The target is a DUF86 domain-containing protein from Chloroflexota.

Target sequence: MTRGLYMRRSPERDRVHLLRMRDAAQYAQQFAAGREIEELNTDIQFRMALVKAVELIGESARRTSDELRSQQPQLPWKKMIGMRNVLVHNYWAIEQDEFWDAVQNHIPALITELERLIELENKRRTE

Starting minibinder sequence: MDEEIKEAYKSDEKEAKKMIESIMKKIEELSKDKNISPEELKKHIKHLKAQVFLFSWAKGGNDPEYEKLMEKIKKLKNR

Predicted starting complex, target first:
């Protein structure tokens, strides 16, 4: 049976946003690899690239459906969206210790869980 | 930092409660699963640890539940 009108809803768009979220998280991890928190203040290109990557994580999270988010309560949806809101509205006022902790300790865990969710979505598509 | 920005950083207590319940439910399911292979259990433990780190992120760190969750995962690994 074809996957006509019934399969155009949030699940297909959710998969795109999960992929974008995972990619942005991977960029953030790559940009920060081998870096120190003080470089947020001394390397403007580094700061801008990392902040943009983290902003994109929250933007992709914001675009996922309520259904996906309710089905995946182990992910900190409001935290990711909230951090994006801070970065969009007041990028220079971000709490650097909290931001750095997210990049160093929480984004790697986020990548692990996003890869699991993407694999689950891939299985659903091939079945 | 103004009040609106501080509020945007805060995690919802309801969200944190749902996260911990989800993690605890999965730990209980795995503890009852007598047929799971060591390789599959190792994969689940990796994901549970990631979920505990994400709970720490949502909660703001220094939460006593973090140590409790990690101890439960350790017991699951050593069963």
């Amino acid at each position: 049976m074809t996957r006509g009108l019934y399969m155009r809803r949030s699940p297909e768009r959710d998969r795109v946003h999960l992929l974008r979220m995972r990619d942005a998280a991977q960029y953030a991890q790559q940009f920060a690899a081998g870096r120190e928190i003080e470089e947020l203040n001394t390397d403007i290109q580094f700061r801008m690239a990392l902040v943009k990557a983290v902003e994109l994580i929250g933007e992709s999270a914001r675009r996922t459906s309520d259904e996906l988010r309710s089905q995946q309560p182990q992910l900190p949806w409001k935290k990711m969206i909230g951090m994006r809101n801070v970065l969009v509205h007041n990028y220079w006022a971000i709490e650097q210790d909290e931001f750095w902790d997210a990049v160093q300790n929480h984004i790697p865990a986020l990548i692990t869980e996003l890869e699991r969710l993407i694999e689950l979505e891939n299985k659903r598509r091939t079945e | 930092m103004d009040e609106e920005i501080k509020e945007a950083y805060k995690s919802d207590e309801k969200e944190a409660k749902k996260m911990i319940e989800s993690i605890m439910k999965k730990i209980e399911e795995l503890s009852k699963d007598k047929n799971i292979s060591p390789e599959e259990l190792k994969k689940h433990i990796k994901h549970l640890k990631a979920q505990v780190f994400l709970f720490s992120w949502a909660k703001g760190g220094n939460d006593p539940e973090y140590e409790k969750l990690m101890e439960k995962i350790k017991k699951l690994k050593n069963r």

All structures and all changes in binding described here are computed predictions, and none has been checked by experiment.

Problem: Would the binder mutation I5→K make predicted binding weaker than in the starting design, or stronger?

Solution: Much weaker, the prediction says. I5, in the binder's first helix, rests against target V86 and N90. With lysine there, no reliable pose emerges. A charge may be unwelcome beside the nonpolar valine, and the starting design stays.

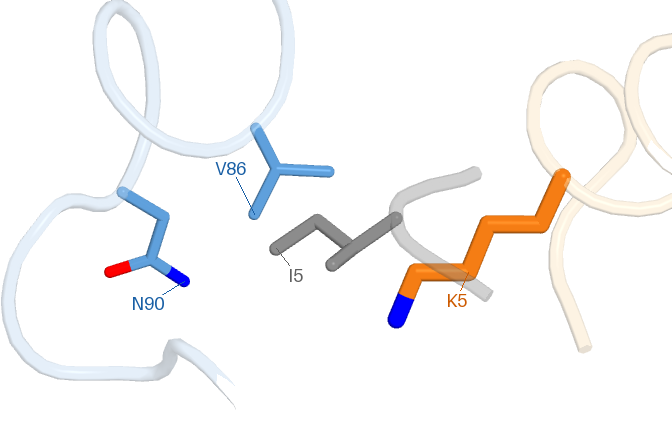
I5→K is overlaid on the earlier pose near target V86 and N90, with the old side chain gray, the new one orange and target residues blue. These views use one predicted model apiece and draw its polar contacts as dashes; only those that persist from model to model count as bonds in the text.

Problem: Does F53→H strengthen predicted binding to the target?

Solution: No, predicted binding gets much weaker. F53, in the binder's second helix, lies against target A109, and its backbone hydrogen-bonds to target H106. Histidine keeps a ring but is smaller and more polar. The variant has no dependable pose, so contacts cannot explain the loss.

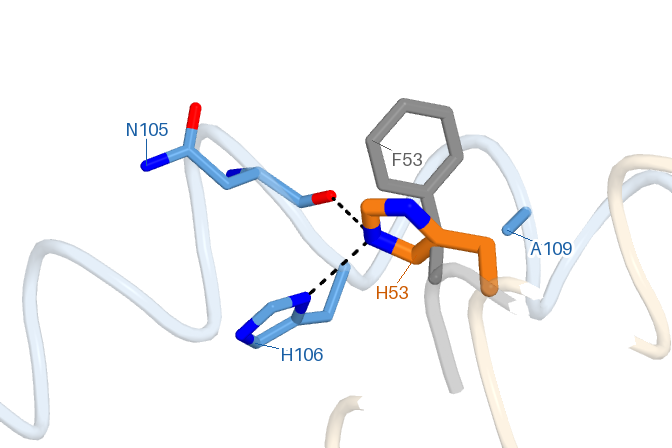
F53→H is shown with target N105, H106 and A109.

Problem: What verdict would you give A8→Q, K43→E and F53→N together?

Solution: Favourable; predicted binding rises sharply. N53 keeps contact with target A109, lies against H106, and hydrogen-bonds to both H106 and the backbone of N105. A small amide, able to donate and accept hydrogen bonds, plausibly suits this polar spot. Binder position 8 goes from grazing target G82 and V86 to grazing K78, position 43 has no lasting contact either way, and binder I5 and Y9 lose some contacts. The credit cannot be divided, and all three mutations are carried forward.

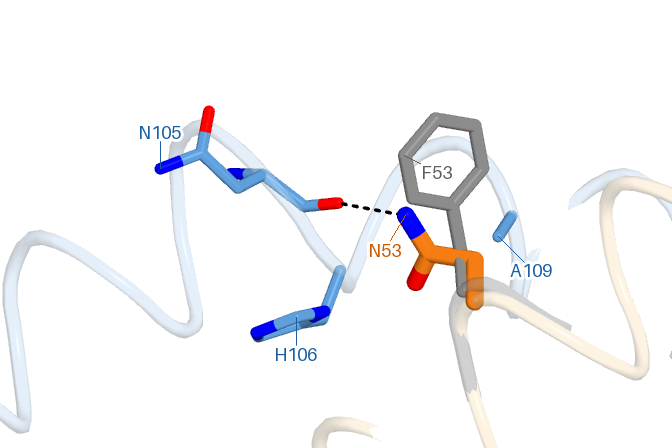
F53→N is shown with target N105, H106 and A109.

Problem: Would M19→F, S22→D and L54→M be a gain or a loss for binding?

Solution: A large predicted loss against the best design so far. In the first helix, M19 touches target Q74 and P76, whereas F19 reaches only Q74, and D22 gives up serine's faint contact with P73 and Q74. M54 keeps leucine's target partners, P76, A109, L110 and E113, and adds L75. Poorer packing along the target's P73–P76 loop may be responsible, though no mutation is isolated.

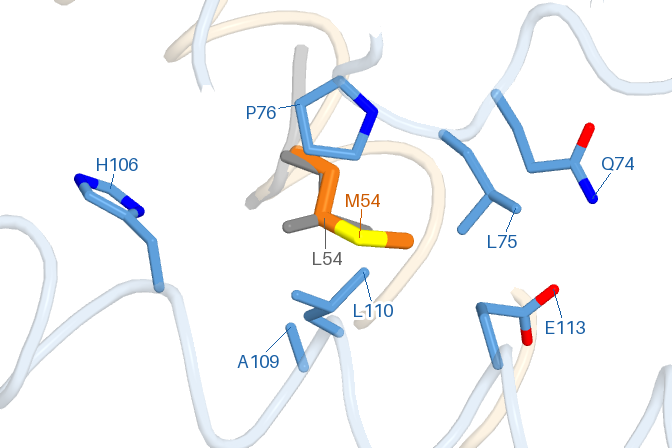
L54→M is shown among target residues including L75, P76, A109, L110 and E113.

Problem: Should I worry about what D12→N, E15→D and S22→R do to binding?

Solution: Yes, binding is predicted to worsen. Binder E15 lies against target K78 and D12 brushes it, but neither replacement holds a contact. Removing one negative charge and shortening the other's reach probably suits this lysine poorly. R22 only skims target P73.

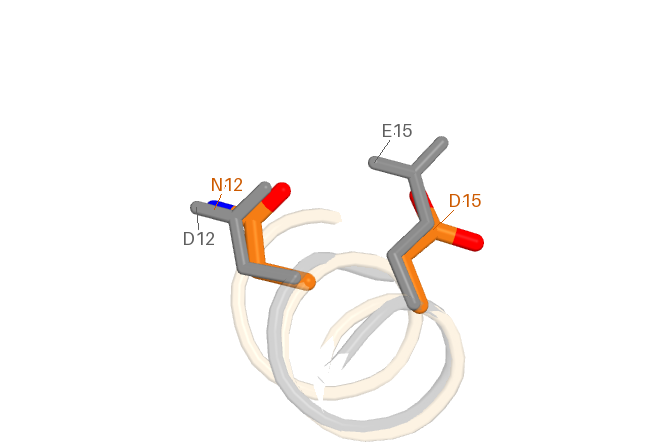
E15→D and D12→N are shown with the old binder overlaid on the new pose and no target residue close enough to draw.

Problem: Is the Q51→A variant predicted to bind more weakly than the best design so far, or more strongly?

Solution: More strongly, by prediction, and the mutation is kept. Q51, in the second helix, touches target Q74 and hydrogen-bonds to E113, while alanine keeps only the Q74 contact. Elsewhere, binder I5 gains contact with target V86 and H89, and binder Q8 hydrogen-bonds to N85. The smaller, helix-friendly residue may let the binder settle better, outweighing the lost bond.

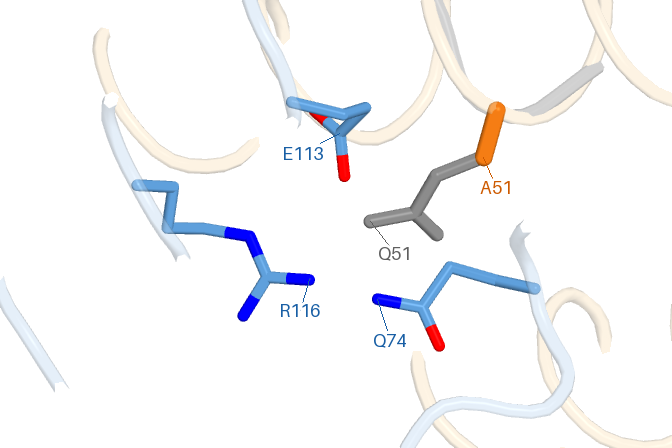
Q51→A is shown with target Q74, E113 and R116.

Problem: Does combining I5→N, Q8→L, M19→D and H47→I strengthen modelled binding?

Solution: No, predicted binding falls steeply, with no trustworthy pose. Binder I5 and M19 supply nonpolar packing, against target V86 and the Q74–P76 stretch respectively, and both become polar. Binder Q8 and H47 hydrogen-bond to target N85 and E113 respectively, which leucine and isoleucine side chains cannot do. Any of these mismatches could matter.

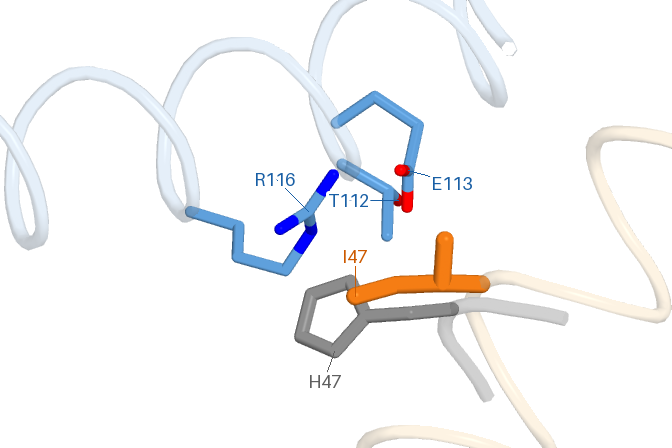
H47→I is overlaid on the earlier pose beside target T112, E113 and R116.

Problem: What is the verdict on D2→E, S11→Q, E15→K and N53→D?

Solution: Strongly unfavourable in the prediction, which finds no reliable pose. Binder E15 hydrogen-bonds to the backbone of target W77, K78 and K79 at the start of a helix, a natural place for a carboxylate and probably a poor one for lysine. D53 lacks the amide donor that likely bonds N53 to the target's N105 backbone. Binder D2 and S11 have little or no contact to lose.

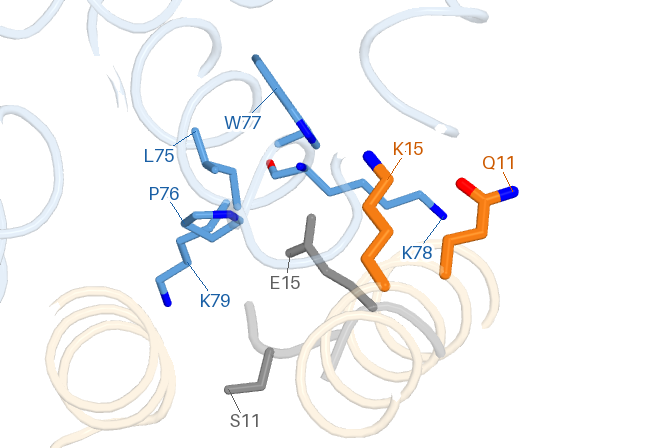
E15→K and S11→Q are overlaid on the earlier pose beside target L75 through K79.

Problem: Would D2→S, I5→T, Y9→R and S56→M be a gain or a loss?

Solution: Neither; predicted binding is about level, and the mutations are not kept. T5 loses isoleucine's contacts with target N85, V86 and H89, and R9 loses tyrosine's with K79, G82, M83 and I94. Positions 2 and 56 remain marginal. Binder Q8 and D12 also lose contacts, while E15 gains one with target W77 and N53 adds a backbone hydrogen bond to H106. The early part of the first helix thus appears dispensable in this design.

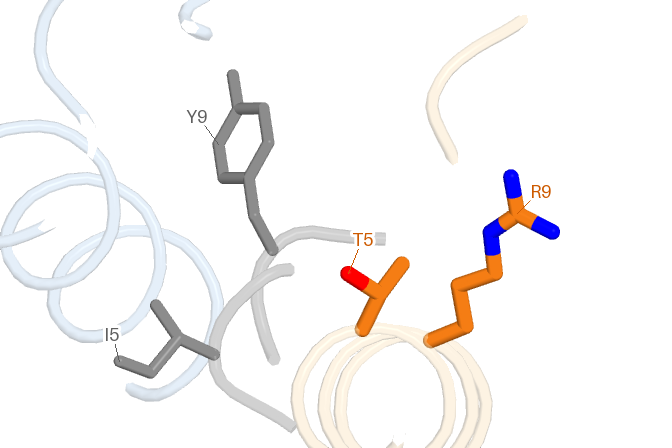
Y9→R and I5→T are shown with the old binder overlaid on the new pose and no target residue close enough to draw.

Problem: Is there reason to worry about binding with D2→S, Y9→K, W57→F and E67→D?

Solution: Yes, predicted binding is far worse, and no pose is dependable. W57, in the second helix, spreads over target P76, K79, M80, M83, A102 and H106, a surface that phenylalanine may be too small to cover. Binder D2 and E67 make no stable contact, and the previous trial tolerates losing Y9, so suspicion falls on W57→F, without proof.

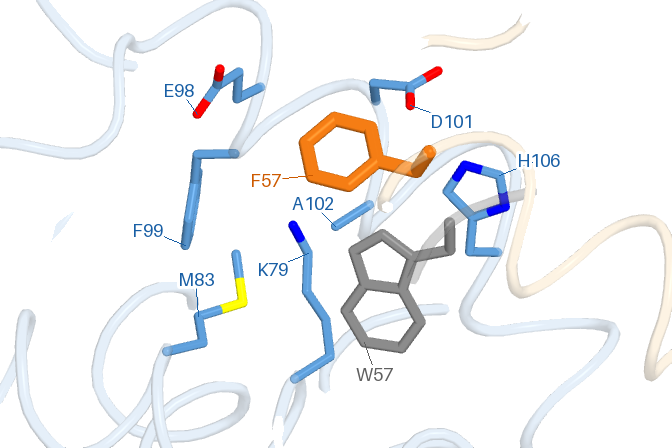
W57→F is overlaid on the earlier pose among target residues including K79, M83, A102 and H106.

Problem: Would a variant with D12→M, S22→N and L54→Q be expected to bind more weakly or more strongly?

Solution: Far more weakly, the prediction suggests, and it has no convincing pose. Binder L54 sits against target P76, A109, L110 and E113, a largely nonpolar patch where a glutamine amide could be costly to bury. Methionine cannot keep D12's salt bridge to target K78, and asparagine adds bulk where S22 meets P73 and Q74.

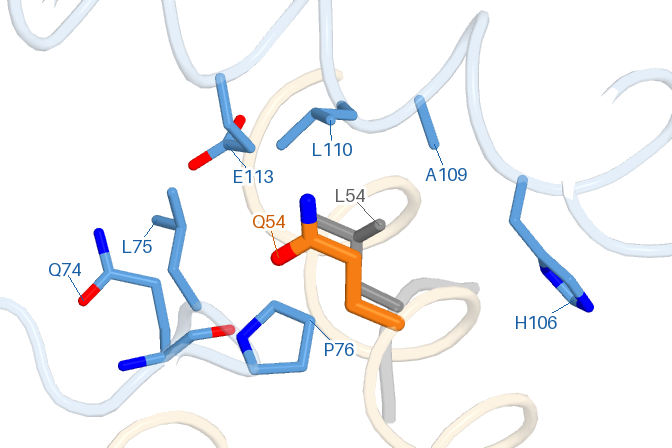
L54→Q is overlaid on the earlier pose among target residues including P76, A109, L110 and E113.

Problem: Do D2→S, I5→E, Y9→K and W57→M strengthen predicted binding?

Solution: No, the computed binding is much weaker, with no reliable pose. Flexible methionine replaces the broad W57 ring that lies against target P76, M80 and H106, again suggesting that the ring matters. Charges also replace the packing side chains of binder I5 and Y9, so the cause is uncertain.

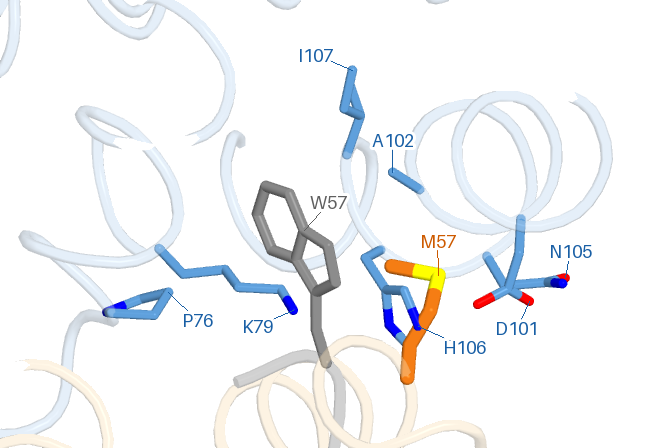
W57→M is overlaid on the earlier pose among target residues including P76, K79, A102 and H106.

Problem: How would you judge Y9→Q, H47→K and A58→Y?

Solution: Unfavourable; predicted binding drops a long way, and no pose can be trusted. Binder H47 fits against target T112, E113 and R116. Lysine might pair with E113 but could be repelled by R116. Tyrosine may crowd target P76 and K79, which binder A58 just brushes, and Q9 removes the ring that meets target M83.

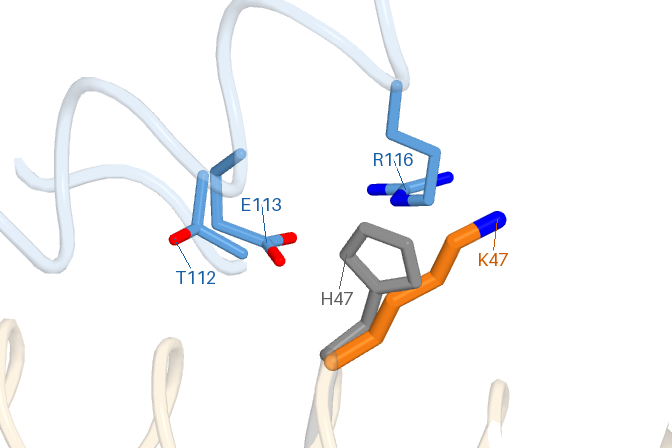
H47→K is overlaid on the earlier pose beside target T112, E113 and R116.

Problem: Would D12→S, K18→R, A50→K and A51→P add up to a gain or a loss?

Solution: A heavy predicted loss, without a credible pose. Binder A50 nestles against target A109, T112 and E113, probably leaving little room for lysine. Proline at 51, opposite target Q74, is liable to disrupt the second helix. S12 cannot form the salt bridge to target K78, while K18→R is a mild change near target P73.

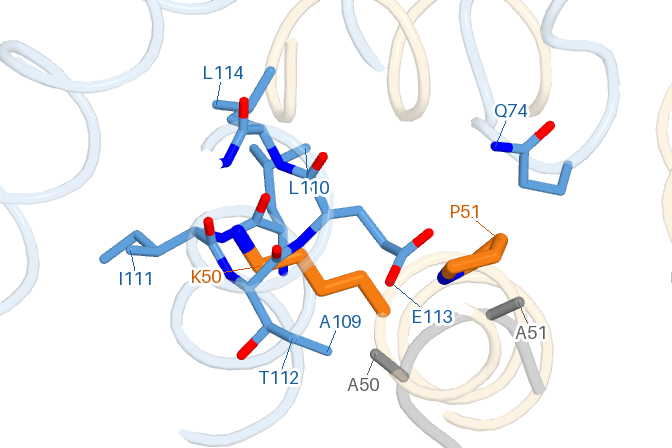
A50→K and A51→P are overlaid on the earlier pose near target Q74 and A109 through E115.

Problem: Should M19→V, K46→N and S56→Y make me uneasy about binding?

Solution: Yes, it is predicted to worsen greatly. V19 touches target P73 and Q74 but misses L75 and P76, which methionine reaches. N46 only grazes target T112, where lysine makes firm contact, and Y56 loses serine's slight touch on H106. Binder A58 gains contact with target P76, but I5 and Q8 lose contacts. The shorter side chains at 19 and 46 may simply lack reach.

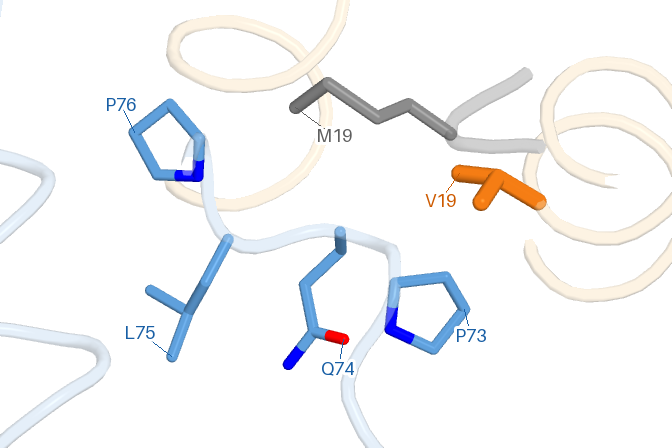
M19→V is shown with target P73, Q74, L75 and P76.

Problem: Is the variant with S22→V alone predicted to bind more weakly than the best design so far, or more strongly?

Solution: Much more weakly, by prediction. S22 rests against target P73 and Q74, while valine has no stable contact. The pose moves, and binder E15 loses its hydrogen bond to the target's K79 backbone as binder A51 leaves Q74. A branched side chain may fit less comfortably in the helix beside this loop.

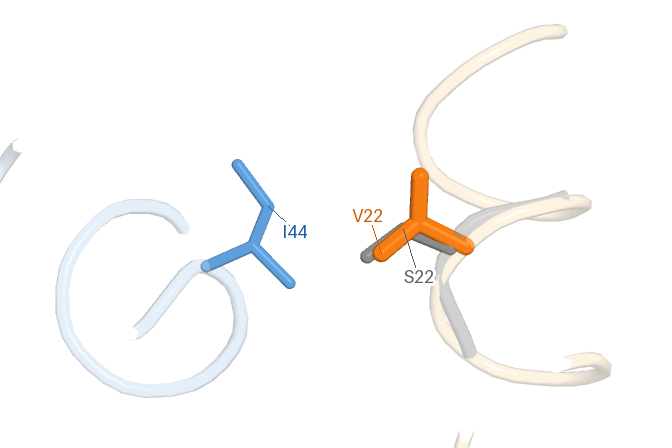
S22→V is shown near target I44, with the old binder overlaid on the new pose.

Problem: Do Y9→K, S11→A, K14→E and H44→E strengthen computed binding?

Solution: Yes, predicted binding improves, and all four are carried forward. Binder position 44, previously without a stable contact, now forms a salt bridge with target R116. K9 gives up tyrosine's contacts, A11 grazes target K78 instead of K79, and position 14 still makes no lasting contact. Binder I5 leaves target V86 and H89, Q8 trades N85 for G82 and the K78 backbone, and D12 meets K79. The new charge pair is a plausible contributor, though it is not tested alone.

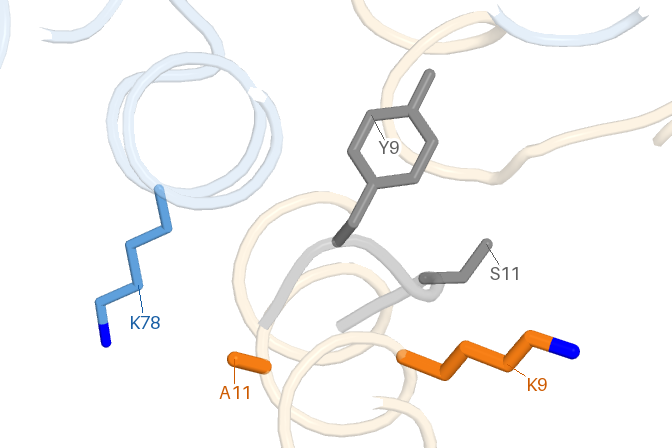
Y9→K and S11→A are shown near target K78, with the old binder overlaid on the new pose.

Problem: What verdict does S22→V earn on this updated design?

Solution: Unfavourable; predicted binding goes down, though less sharply than before. Valine keeps serine's contact with target P73, but binder H47 loses a hydrogen bond to target R116. The local contacts do not explain this, and serine stays.

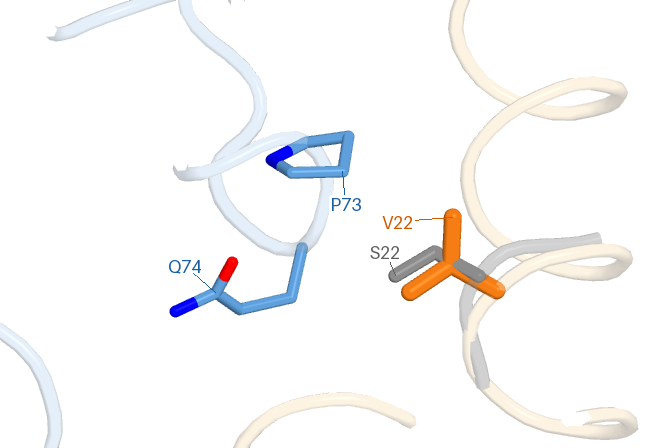
S22→V is shown with target P73 and Q74.

The best design overall carries A8→Q, Y9→K, S11→A, K14→E, K43→E, H44→E, Q51→A and F53→N, and is predicted to bind far better than the starting design.

Final sequence: MDEEIKEQKKADEEEAKKMIESIMKKIEELSKDKNISPEELKEEIKHLKAAVNLFSWAKGGNDPEYEKLMEKIKKLKNR

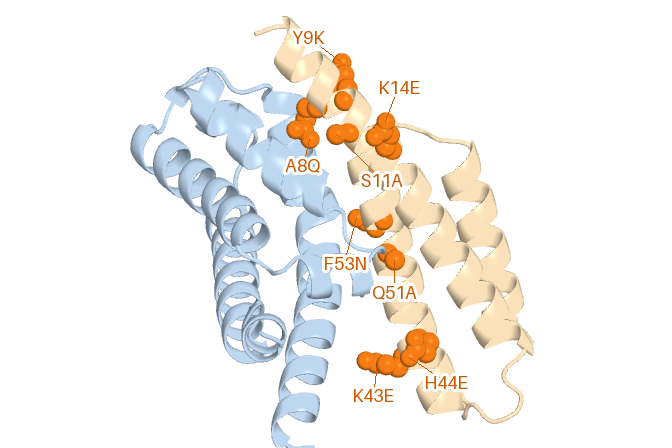
The final complex has the target in pale blue, the binder in pale orange and the side chains that differ from the start as orange spheres.

For this target, the predictions favor a second helix with L54 and W57 covering the largely nonpolar surface around target P76, M80, A102, A109 and L110, and small alanines at 50 and 51. Around that core they favor N53 bonding to target N105 and H106, H47 bonding to E113 and R116, E44 pairing with R116, and K46 reaching T112.

In the first helix, they favor E15 against the target's W77–K79 backbone, an acidic D12 and a polar Q8 near K78 and K79, and a long, flexible M19 with a small S22 along the P73–P76 loop. The packing of binder I5 and Y9 appears expendable in the later designs.

As single mutations, lysine at 5, histidine at 53 and valine at 22 are all predicted to hurt. The predictions also argue against replacing L54 or W57, shortening E15 or reversing its charge, and putting bulk at 50 or proline at 51, although those warnings rest on mutations made in groups.